# Nanobody variants against a Burkholderiales HTH Mu-type domain-containing protein

The target is an HTH Mu-type domain-containing protein from Burkholderiales.

Target sequence: MPQETRRALARKYKETVRPAGVFAVRNTLSGRLYVAGSLDVEGAMNRARFELGLGSHRNKALVRDWAAHGAANFSFEVIDRVKERDDPAFDRAAELEKLLVLWREELQCHGDRGYDAP

Starting nanobody, numbered sequentially rather than by an antibody scheme: EVQLLESGGGEVQPGGSLRLSCAASGFTLSSYVMSWYRQAPGKQREWVSYILGSGKTNYAESVKGRFTISRDNAKNTLYLQMSSLRAEDTAVYYCAKKDPIGLAVESPSSMDVWGQGTLVTVKP

Computed backbone of the complex, before any changes:
């Protein structure tokens, strides 16, 4: 009985908390990457796709390449997710920021290799 | 030929320690994301830890604070130092090299080379 209740609560938590993480949009012609993080990584990735289609995305270099090359030459992928903890001291946003810095450094997504300004 | 060869598995008492090694050949280990996975009997293979080309690391919550991934670039060898071992840690441990094209870091499908595995058994 207590084991089943603990499992049910853990399952409910996972089902109701949207994954936080880091995603990339890759220009498949150049290899250039746009890397971003969100407390709702799936939602943010979907929103980026929608905004690029409308030309309203805030990253203007990405918007230009999207318009020039077409959506079919871009791919979207979640790179990594925040490892959630059942701990009152756990700060999802702080962990996300650490993860984003880590992946931007690893992928070196600036200058010619990426869409982010130095 | 690209290969990964794990070693260092064995039997250990609860609370004990082991160091796993993964010798890489045919590629420069520090140029890639390298990971440890494990598979307990009857379970799916699960991600344990990664080390990035930059040297930055991350861990599954179940092992954080107890396991340390590291590498020795001169020996082209990846390590997993395991401490405070528990019965739940009993599994075959695999090292893996991430395909640079695959972006999802924890997905087994993003790995293009796997070792054969080394068995770790934590006994009562």
């Amino acid at each position: 009985m207590p084991q089943e209740t603990r499992r049910a609560l853990a399952r409910k938590y996972k089902e109701t908390v949207r994954p936080a993480g880091v995603f990339a949009v890759r220009n498949t012609l150049s290899g250039r990457l746009y890397v971003a993080g969100s407390l709702d990584v799936e939602g943010a990735m979907n929103r980026a796709r929608f905004e690029l289609g409308l030309g309203s995305h805030r990253n203007k270099a990405l918007v230009r390449d999207w318009a020039a090359h077409g959506a079919a030459n871009f791919s979207f992928e979640v790179i990594d997710r925040v490892k959630e903890r059942d701990d009152p001291a756990f700060d999802r946003a702080a962990e996300l920021e650490k993860l984003l810095v880590l992946w931007r450094e690893e992928l070196q997504c600036h200058g010619d290799r990426g869409y982010d300004a130095p | 030929e690209v290969q990964l060869l794990e070693s260092g598995g064995g039997e250990v008492q609860p609370g004990g320690s082991l160091r796993l090694s993964c010798a890489a050949s045919g590629f420069t280990l520090s140029s890639y994301v390298m990971s440890w996975y494990r598979q307990a009997p009857g379970k799916q293979r699960e991600w344990v830890s990664y080390i990035l080309g930059s040297g930055k690391t991350n861990y599954a919550e179940s092992v954080k604070g107890r396991f340390t991934i590291s590498r020795d670039n001169a020996k082209n060898t990846l390590y997993l130092q395991m401490s405070s071992l528990r019965a739940e840690d009993t599994a075959v441990y695999y090292c893996a090299k991430k395909d640079p094209i695959g972006l999802a870091v924890e997905s087994p499908s993003s790995m293009d080379v796997w070792g054969q595995g080394t068995l770790v058994t934590v006994k009562p």

All structures and effects described here come from computational prediction and scoring, and none has been confirmed by experiment.

## Step 1: N58K and A104M

With N58K in CDR2 and A104M in CDR3, predicted binding is far weaker. In the starting nanobody, Asn58 only grazes target Asp80 and Leu99, while the backbone of Ala104 hydrogen-bonds to target Glu77. The variant cannot be placed reliably on the target, so its contacts offer no explanation, and neither swap can be blamed alone. The starting sequence remains the working design.

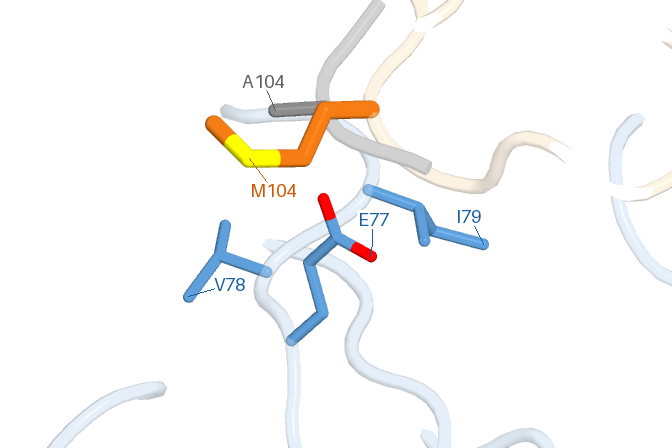
A104M beside target Glu77, Val78 and Ile79, with the old side chain in gray, the new one in orange and target residues in blue. In every panel, a dashed line is a polar contact in that particular model; only those that persist from model to model count as bonds in the text.

## Step 2: G53T

The CDR2 swap G53T is predicted to boost binding greatly. Binder Gly53 hydrogen-bonds to target Glu106 through its backbone alone. Threonine keeps that bond, adds a side-chain hydrogen bond and rests against the same glutamate. A short side chain bearing a hydroxyl appears well matched to this carboxylate on the target helix. Thr53 enters the working design.

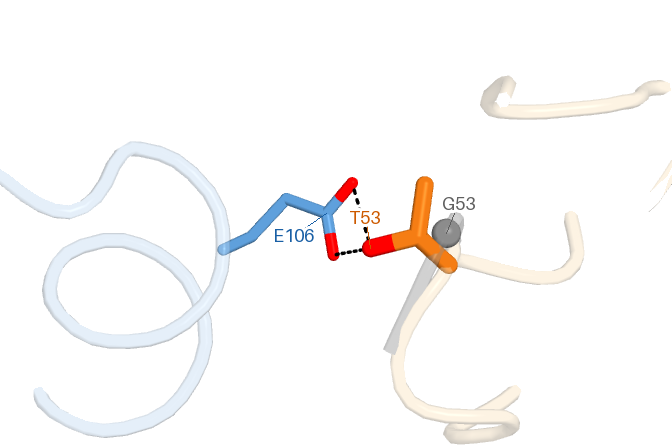
G53T beside target Glu106.

## Step 3: Y50F

Y50F, also in CDR2, is predicted to be strongly deleterious and is not kept. Binder Tyr50 lies against target Asp80 and hydrogen-bonds to it. Phenylalanine retains the ring but lacks the hydroxyl, which suggests that this bond is an important anchor. The modelled complex is too uncertain to show what the bare ring does.

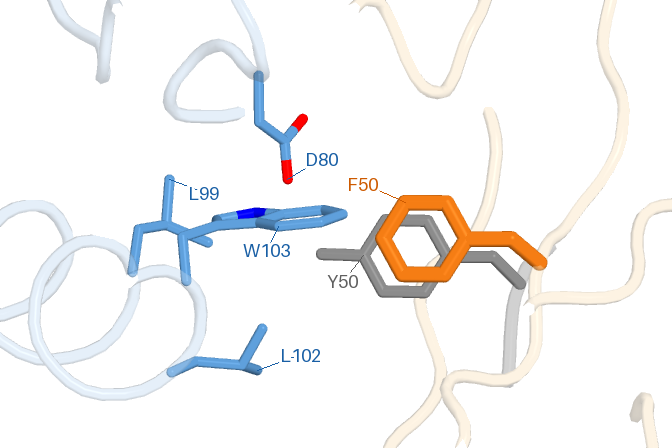
Y50F with target Asp80, Leu99, Leu102 and Trp103.

## Step 4: L103K

The CDR3 swap L103K is inferior by the score. Binder Leu103 nestles against target Arg26 and Glu77, whereas lysine only brushes target Glu77, Val78 and Ile79. Neighbouring binder Ala104 also loses its packing against Glu77. No salt bridge forms with that glutamate, so the swap seems to give up nonpolar contact for little return. Leucine stays.

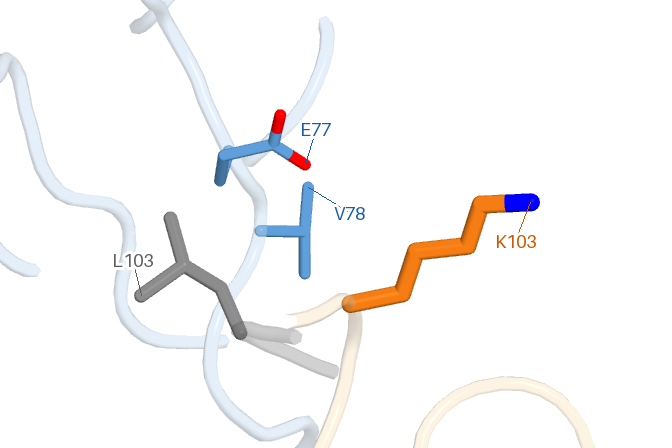
L103K near target Glu77 and Val78, with the old binder superimposed on the new pose.

## Step 5: T53N and Y59D

Together, T53N and Y59D are predicted to diminish binding sharply, and both are dropped. Binder Asn53 retains the backbone bond to target Glu106 but loses threonine's side-chain bond and close fit. Binder position 59 scarcely reaches target Lys83 as either residue, and binder Tyr50 loses contact with target Trp103. The losses at position 53 are a plausible cause, although the new charge at 59 may contribute.

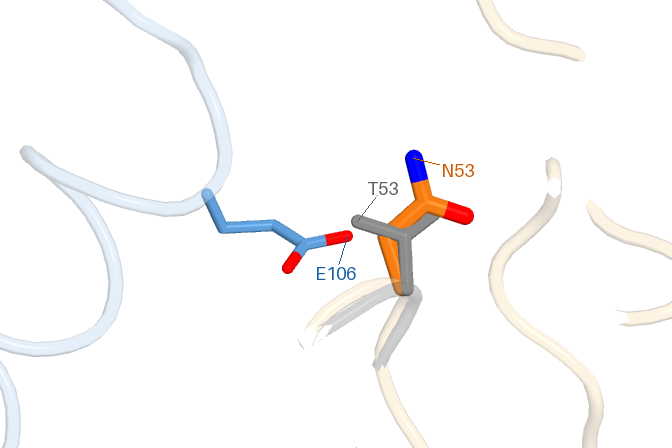
T53N beside target Glu106.

## Step 6: S54R and A104S

With S54R and A104S, predicted binding is stronger. Binder Ser54 hardly meets target Glu106, but arginine forms a backbone hydrogen bond to it, bonds to the backbone of target Glu105 and lies against target Gln108. Binder Ser104 exchanges alanine's packing against target Glu77 for a hydrogen bond to the backbone of target Val78.

Nearby, binder Leu103 trades its packing for a backbone bond to target Glu77. Binder Glu106 leaves the like-charged target Asp80 and meets target Val78 and Arg81. The added polar bonds may explain the gain, but credit cannot be divided between the swaps. Both are carried forward.

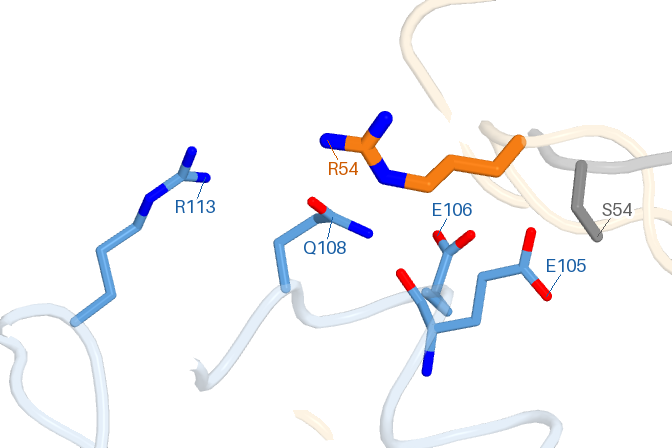
S54R with target Glu105, Glu106, Gln108 and Arg113.

## Step 7: K56Y and S104A

Pairing K56Y with S104A, a return to alanine, is predicted to be beneficial. Binder Lys56 touches only target Leu102. Tyrosine spreads across target Glu95, Lys98, Leu99 and Leu102 and hydrogen-bonds to Glu95, so a broad ring with a polar tip seems to suit this partly nonpolar helix face. Binder Ala104 gives up serine's bond to target Val78 for packing and a backbone bond with target Glu77.

Binder Arg54 exchanges its previous contacts for one with target Leu102, binder Lys98 meets target Trp103, and the backbone of binder Ile101 bonds to target Arg26. Tyrosine is an appealing explanation, though its effect is not isolated. The working design now carries Thr53, Arg54 and Tyr56, with alanine again at 104.

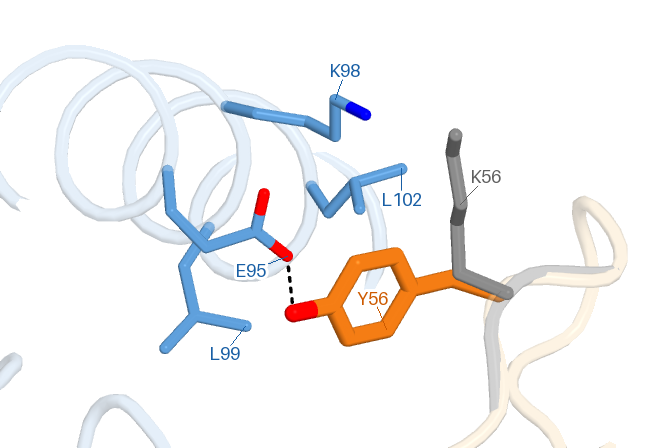
K56Y with target Glu95, Lys98, Leu99 and Leu102, the old binder overlaid on the new pose.

## Step 8: V105H

V105H in CDR3 is predicted to be harmful, so valine is retained. Binder Val105 pairs backbone to backbone with target Ile79 and sits against target Asp80 and Trp103. Histidine preserves all of this and adds a hydrogen bond to Asp80, so the contacts do not explain the decline. Burying a larger, more polar ring may cost more than the new bond repays.

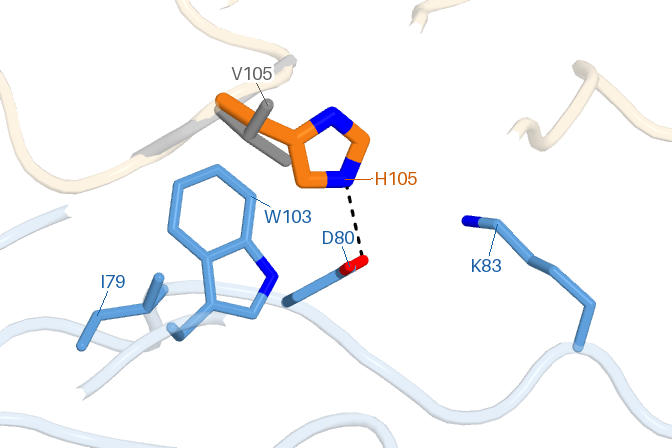
V105H among target Ile79, Asp80, Lys83 and Trp103.

## Step 9: A104Q

A104Q is predicted to be essentially neutral. Binder Gln104 still leans on target Glu77, although alanine's backbone hydrogen bond to that residue disappears. The position evidently has room for a longer polar side chain but gains nothing from this one. The working design keeps alanine.

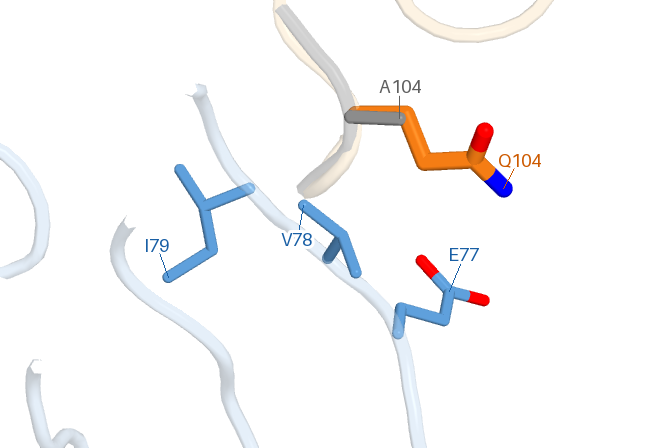
A104Q beside target Glu77, Val78 and Ile79.

## Step 10: N58D and L103F

Combining N58D with L103F gives a variant that is far inferior by the score, and neither swap is kept. Binder Asp58 adds a salt bridge to asparagine's contact with target Lys83. In the working design, Leu103 now fits against target Ala24, Arg26, Leu33, Glu77 and Leu107, and phenylalanine reaches all but Leu107.

In CDR2, binder Leu52 and Arg54 both lose target Leu102, and binder Tyr56 loses its bond to target Glu95. Either swap may shift how the nanobody sits, at a cost that the new salt bridge does not offset.

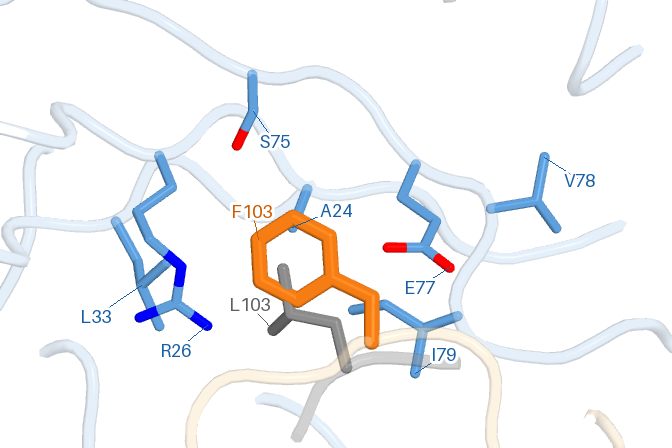
L103F with target Ala24, Arg26, Leu33, Ser75, Glu77, Val78 and Ile79.

## Step 11: Y50K and A104K

After Y50K and A104K, predicted binding is weaker. Binder Lys50 replaces tyrosine's hydrogen bond and packing at target Asp80 with a salt bridge, but it also approaches the positive target Lys83. Binder Lys104 touches target Glu77 without alanine's backbone bond. Since that bond is lost harmlessly in A104Q, the missing ring and charge repulsion at position 50 seem the likelier causes. Both swaps are set aside.

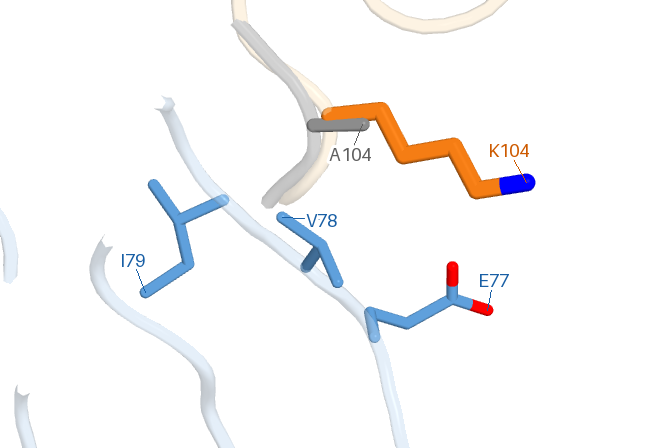
A104K beside target Glu77, Val78 and Ile79.

## Step 12: T53H and L103R

The pair T53H and L103R is predicted to diminish binding and is not adopted. Binder His53 contacts target Glu105 and Glu106 and hydrogen-bonds to the latter, but lacks threonine's backbone bond. Binder Arg103 keeps only target Glu77 from leucine's patch, and the bond between binder Ile101 and target Arg26 disappears. As with lysine, a charged side chain seems ill suited to position 103, though histidine may share responsibility.

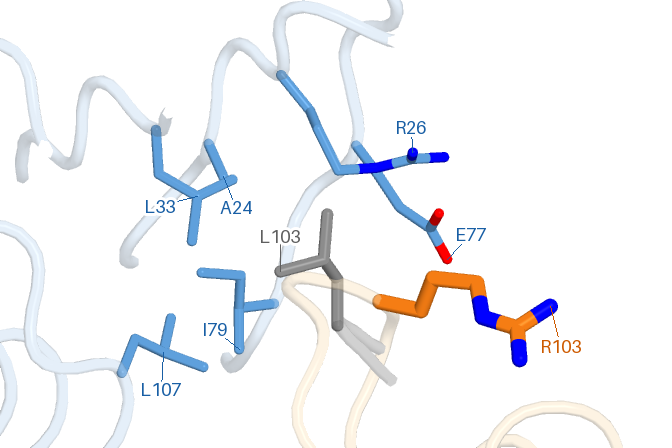
L103R with target Ala24, Arg26, Leu33, Glu77, Ile79 and Leu107.

## Step 13: N58Q

N58Q is predicted to be harmless, with no clear benefit. Either amide at binder position 58 rests against target Lys83. Binder Arg54 slips away from target Leu102, and binder Tyr56 no longer presses against target Glu95, which suggests that these particular contacts are dispensable. Asn58 stays.

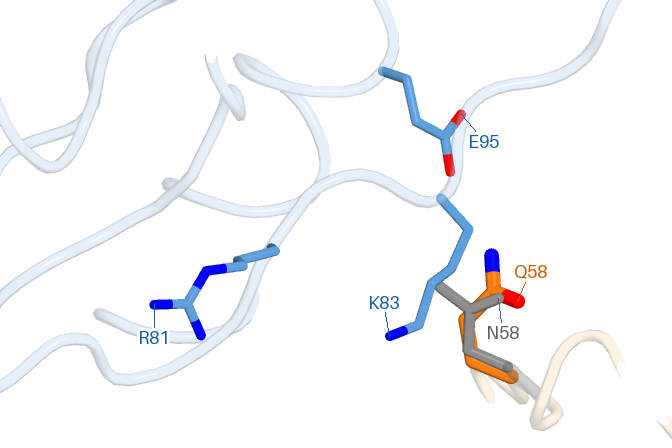
N58Q near target Arg81, Lys83 and Glu95.

## Step 14: R54K and Y59S

With R54K and Y59S, predicted binding is about the same. Binder Lys54 lies against target Leu102 as arginine does, and binder Ser59, like tyrosine, only skims target Lys83. One long, basic side chain can apparently stand in for another at 54, while the ring at 59 seems to add little. The working design is unchanged.

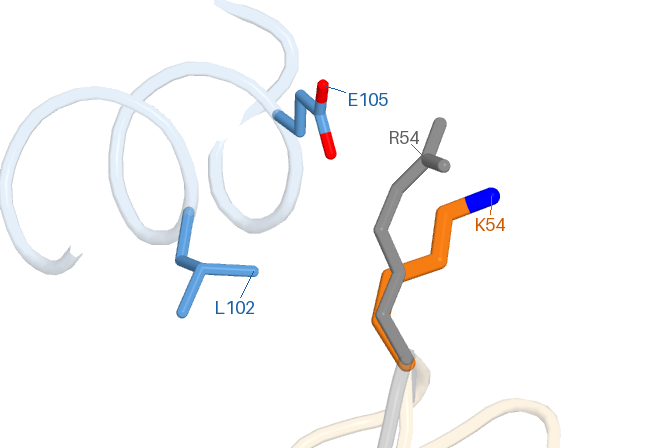
R54K beside target Leu102 and Glu105.

## Step 15: Y56E and K98M

Y56E together with K98M is predicted to be deleterious. Binder Glu56 retains only target Leu102 from tyrosine's broad footprint and loses the hydrogen bond to target Glu95, whose charge may repel it. Binder Met98 makes no lasting contact, whereas lysine lies against target Trp103. Either loss could matter, and neither swap is carried forward.

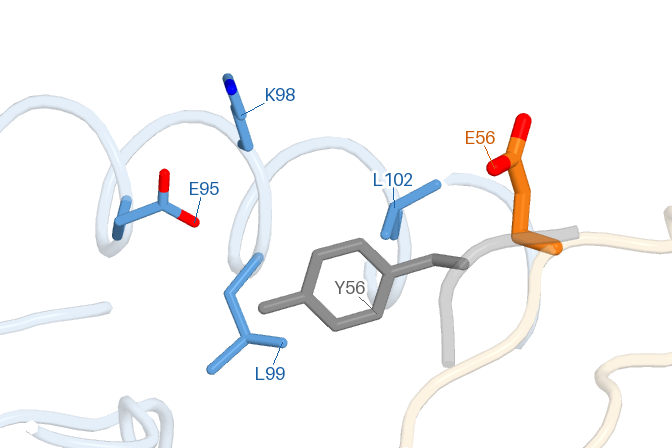
Y56E with target Glu95, Lys98, Leu99 and Leu102.

## Step 16: L103P

L103P is predicted to be very harmful. Of binder Leu103's partners, proline keeps only target Glu77. The disturbance reaches CDR2, where binder Leu52 and Arg54 lose target Leu102 and binder Tyr56 loses its packing against target Glu95. Proline's short reach and constrained backbone probably both interfere with the seating of CDR3. Leucine is retained.

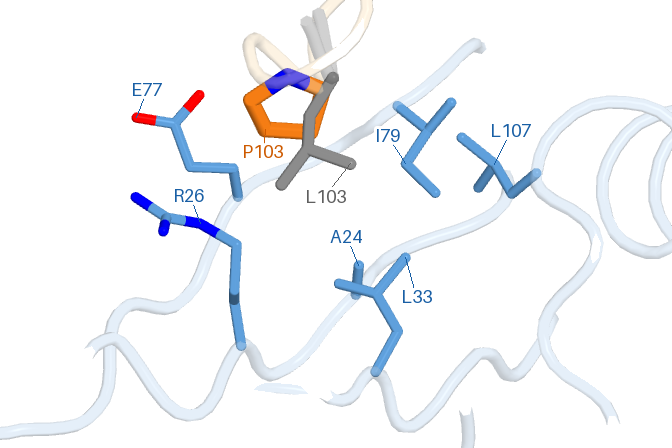
L103P with target Ala24, Arg26, Leu33, Glu77, Ile79 and Leu107.

## Step 17: V33N and A104L

When V33N in CDR1 accompanies A104L, predicted binding is much weaker, and the pair is discarded. Binder Val33 sits against target Glu106, whereas asparagine makes only glancing contact there and with target Trp103. Binder Thr53 also loses its close fit to that glutamate. Binder Leu104 leaves target Glu77, backbone bond included, for target Val78. Glutamine is tolerated at 104, so size alone is an unlikely cause; leucine's branching or the polarity at 33 could be responsible.

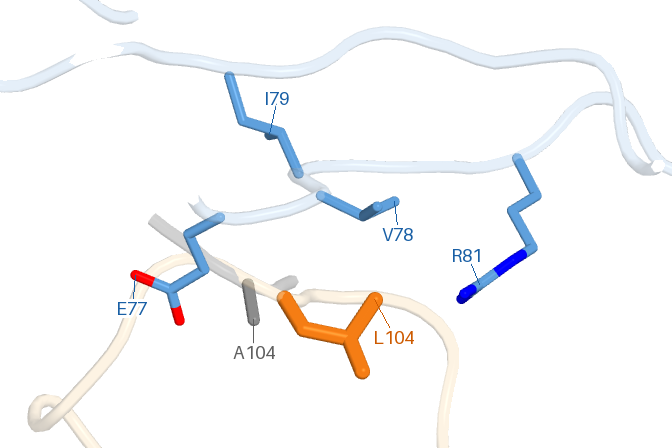
A104L beside target Glu77, Val78, Ile79 and Arg81.

## Step 18: G102P and L103I

The adjacent swaps G102P and L103I are far inferior by the score and are not kept. Binder Gly102 hardly reaches target Leu107, while proline covers target Arg26, Leu33 and Leu107, part of the surface that binder Leu103 otherwise occupies. Binder Ile103 merely grazes target Glu77 and Ile79. Binder Ile101 loses its bond to target Arg26, and binder Ala104 its packing against Glu77. Proline may be displacing its neighbour, so this step cannot show how isoleucine would fare alone.

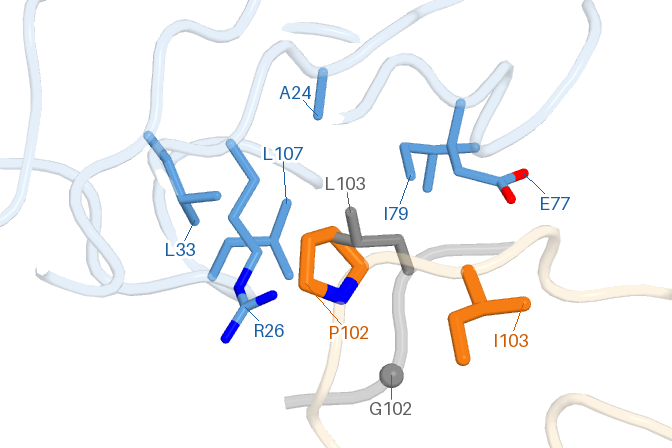
G102P and L103I with target Ala24, Arg26, Leu33, Glu77, Ile79 and Leu107.

## The resulting design: G53T, S54R and K56Y

The working design from step 7 ranks highest in the series. Its predicted binding is far stronger than that of the starting nanobody, and its interface is modelled with confidence.

Final sequence: EVQLLESGGGEVQPGGSLRLSCAASGFTLSSYVMSWYRQAPGKQREWVSYILTRGYTNYAESVKGRFTISRDNAKNTLYLQMSSLRAEDTAVYYCAKKDPIGLAVESPSSMDVWGQGTLVTVKP

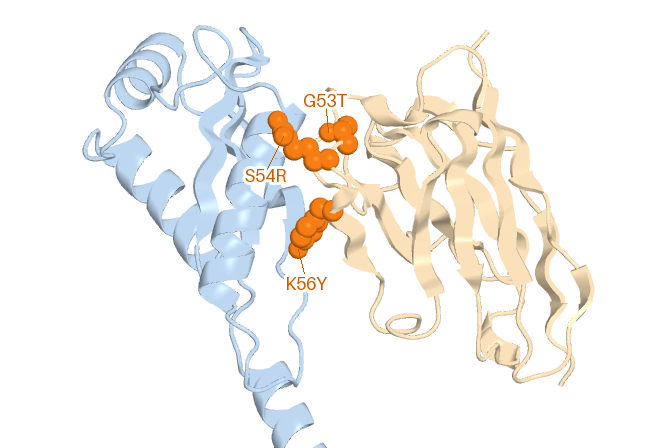
The whole final complex, with the target in pale blue, the binder in pale orange and the side chains that differ from the start as orange spheres.

## What the target asks of a binder

In CDR2, the predictions favor side chains that combine close packing with a hydroxyl directed at a target carboxylate: binder Tyr50 at target Asp80, binder Thr53 at target Glu106 and binder Tyr56 at target Glu95. Single swaps support the first two, while the evidence for Tyr56 comes from paired swaps. Binder Leu52 and an arginine or lysine at 54 cover target Leu102.

In CDR3, they favor aliphatic side chains and backbone hydrogen bonds. Binder Leu103 fits the patch around target Ala24, Leu33 and Leu107, and binder Val105 pairs with the target strand at Ile79. Alanine suffices at binder position 104, glutamine is tolerated there and at 58, and serine appears acceptable at 59. Binder Val33, Lys98 and Gly102 are best retained, although each is changed only alongside another residue.

The predictions argue against removing the hydroxyl at binder position 50, placing a positive charge or proline at 103, or putting histidine at 105. They also caution against judging a swap by an added hydrogen bond or salt bridge, since several variants gain one and still have weaker predicted binding.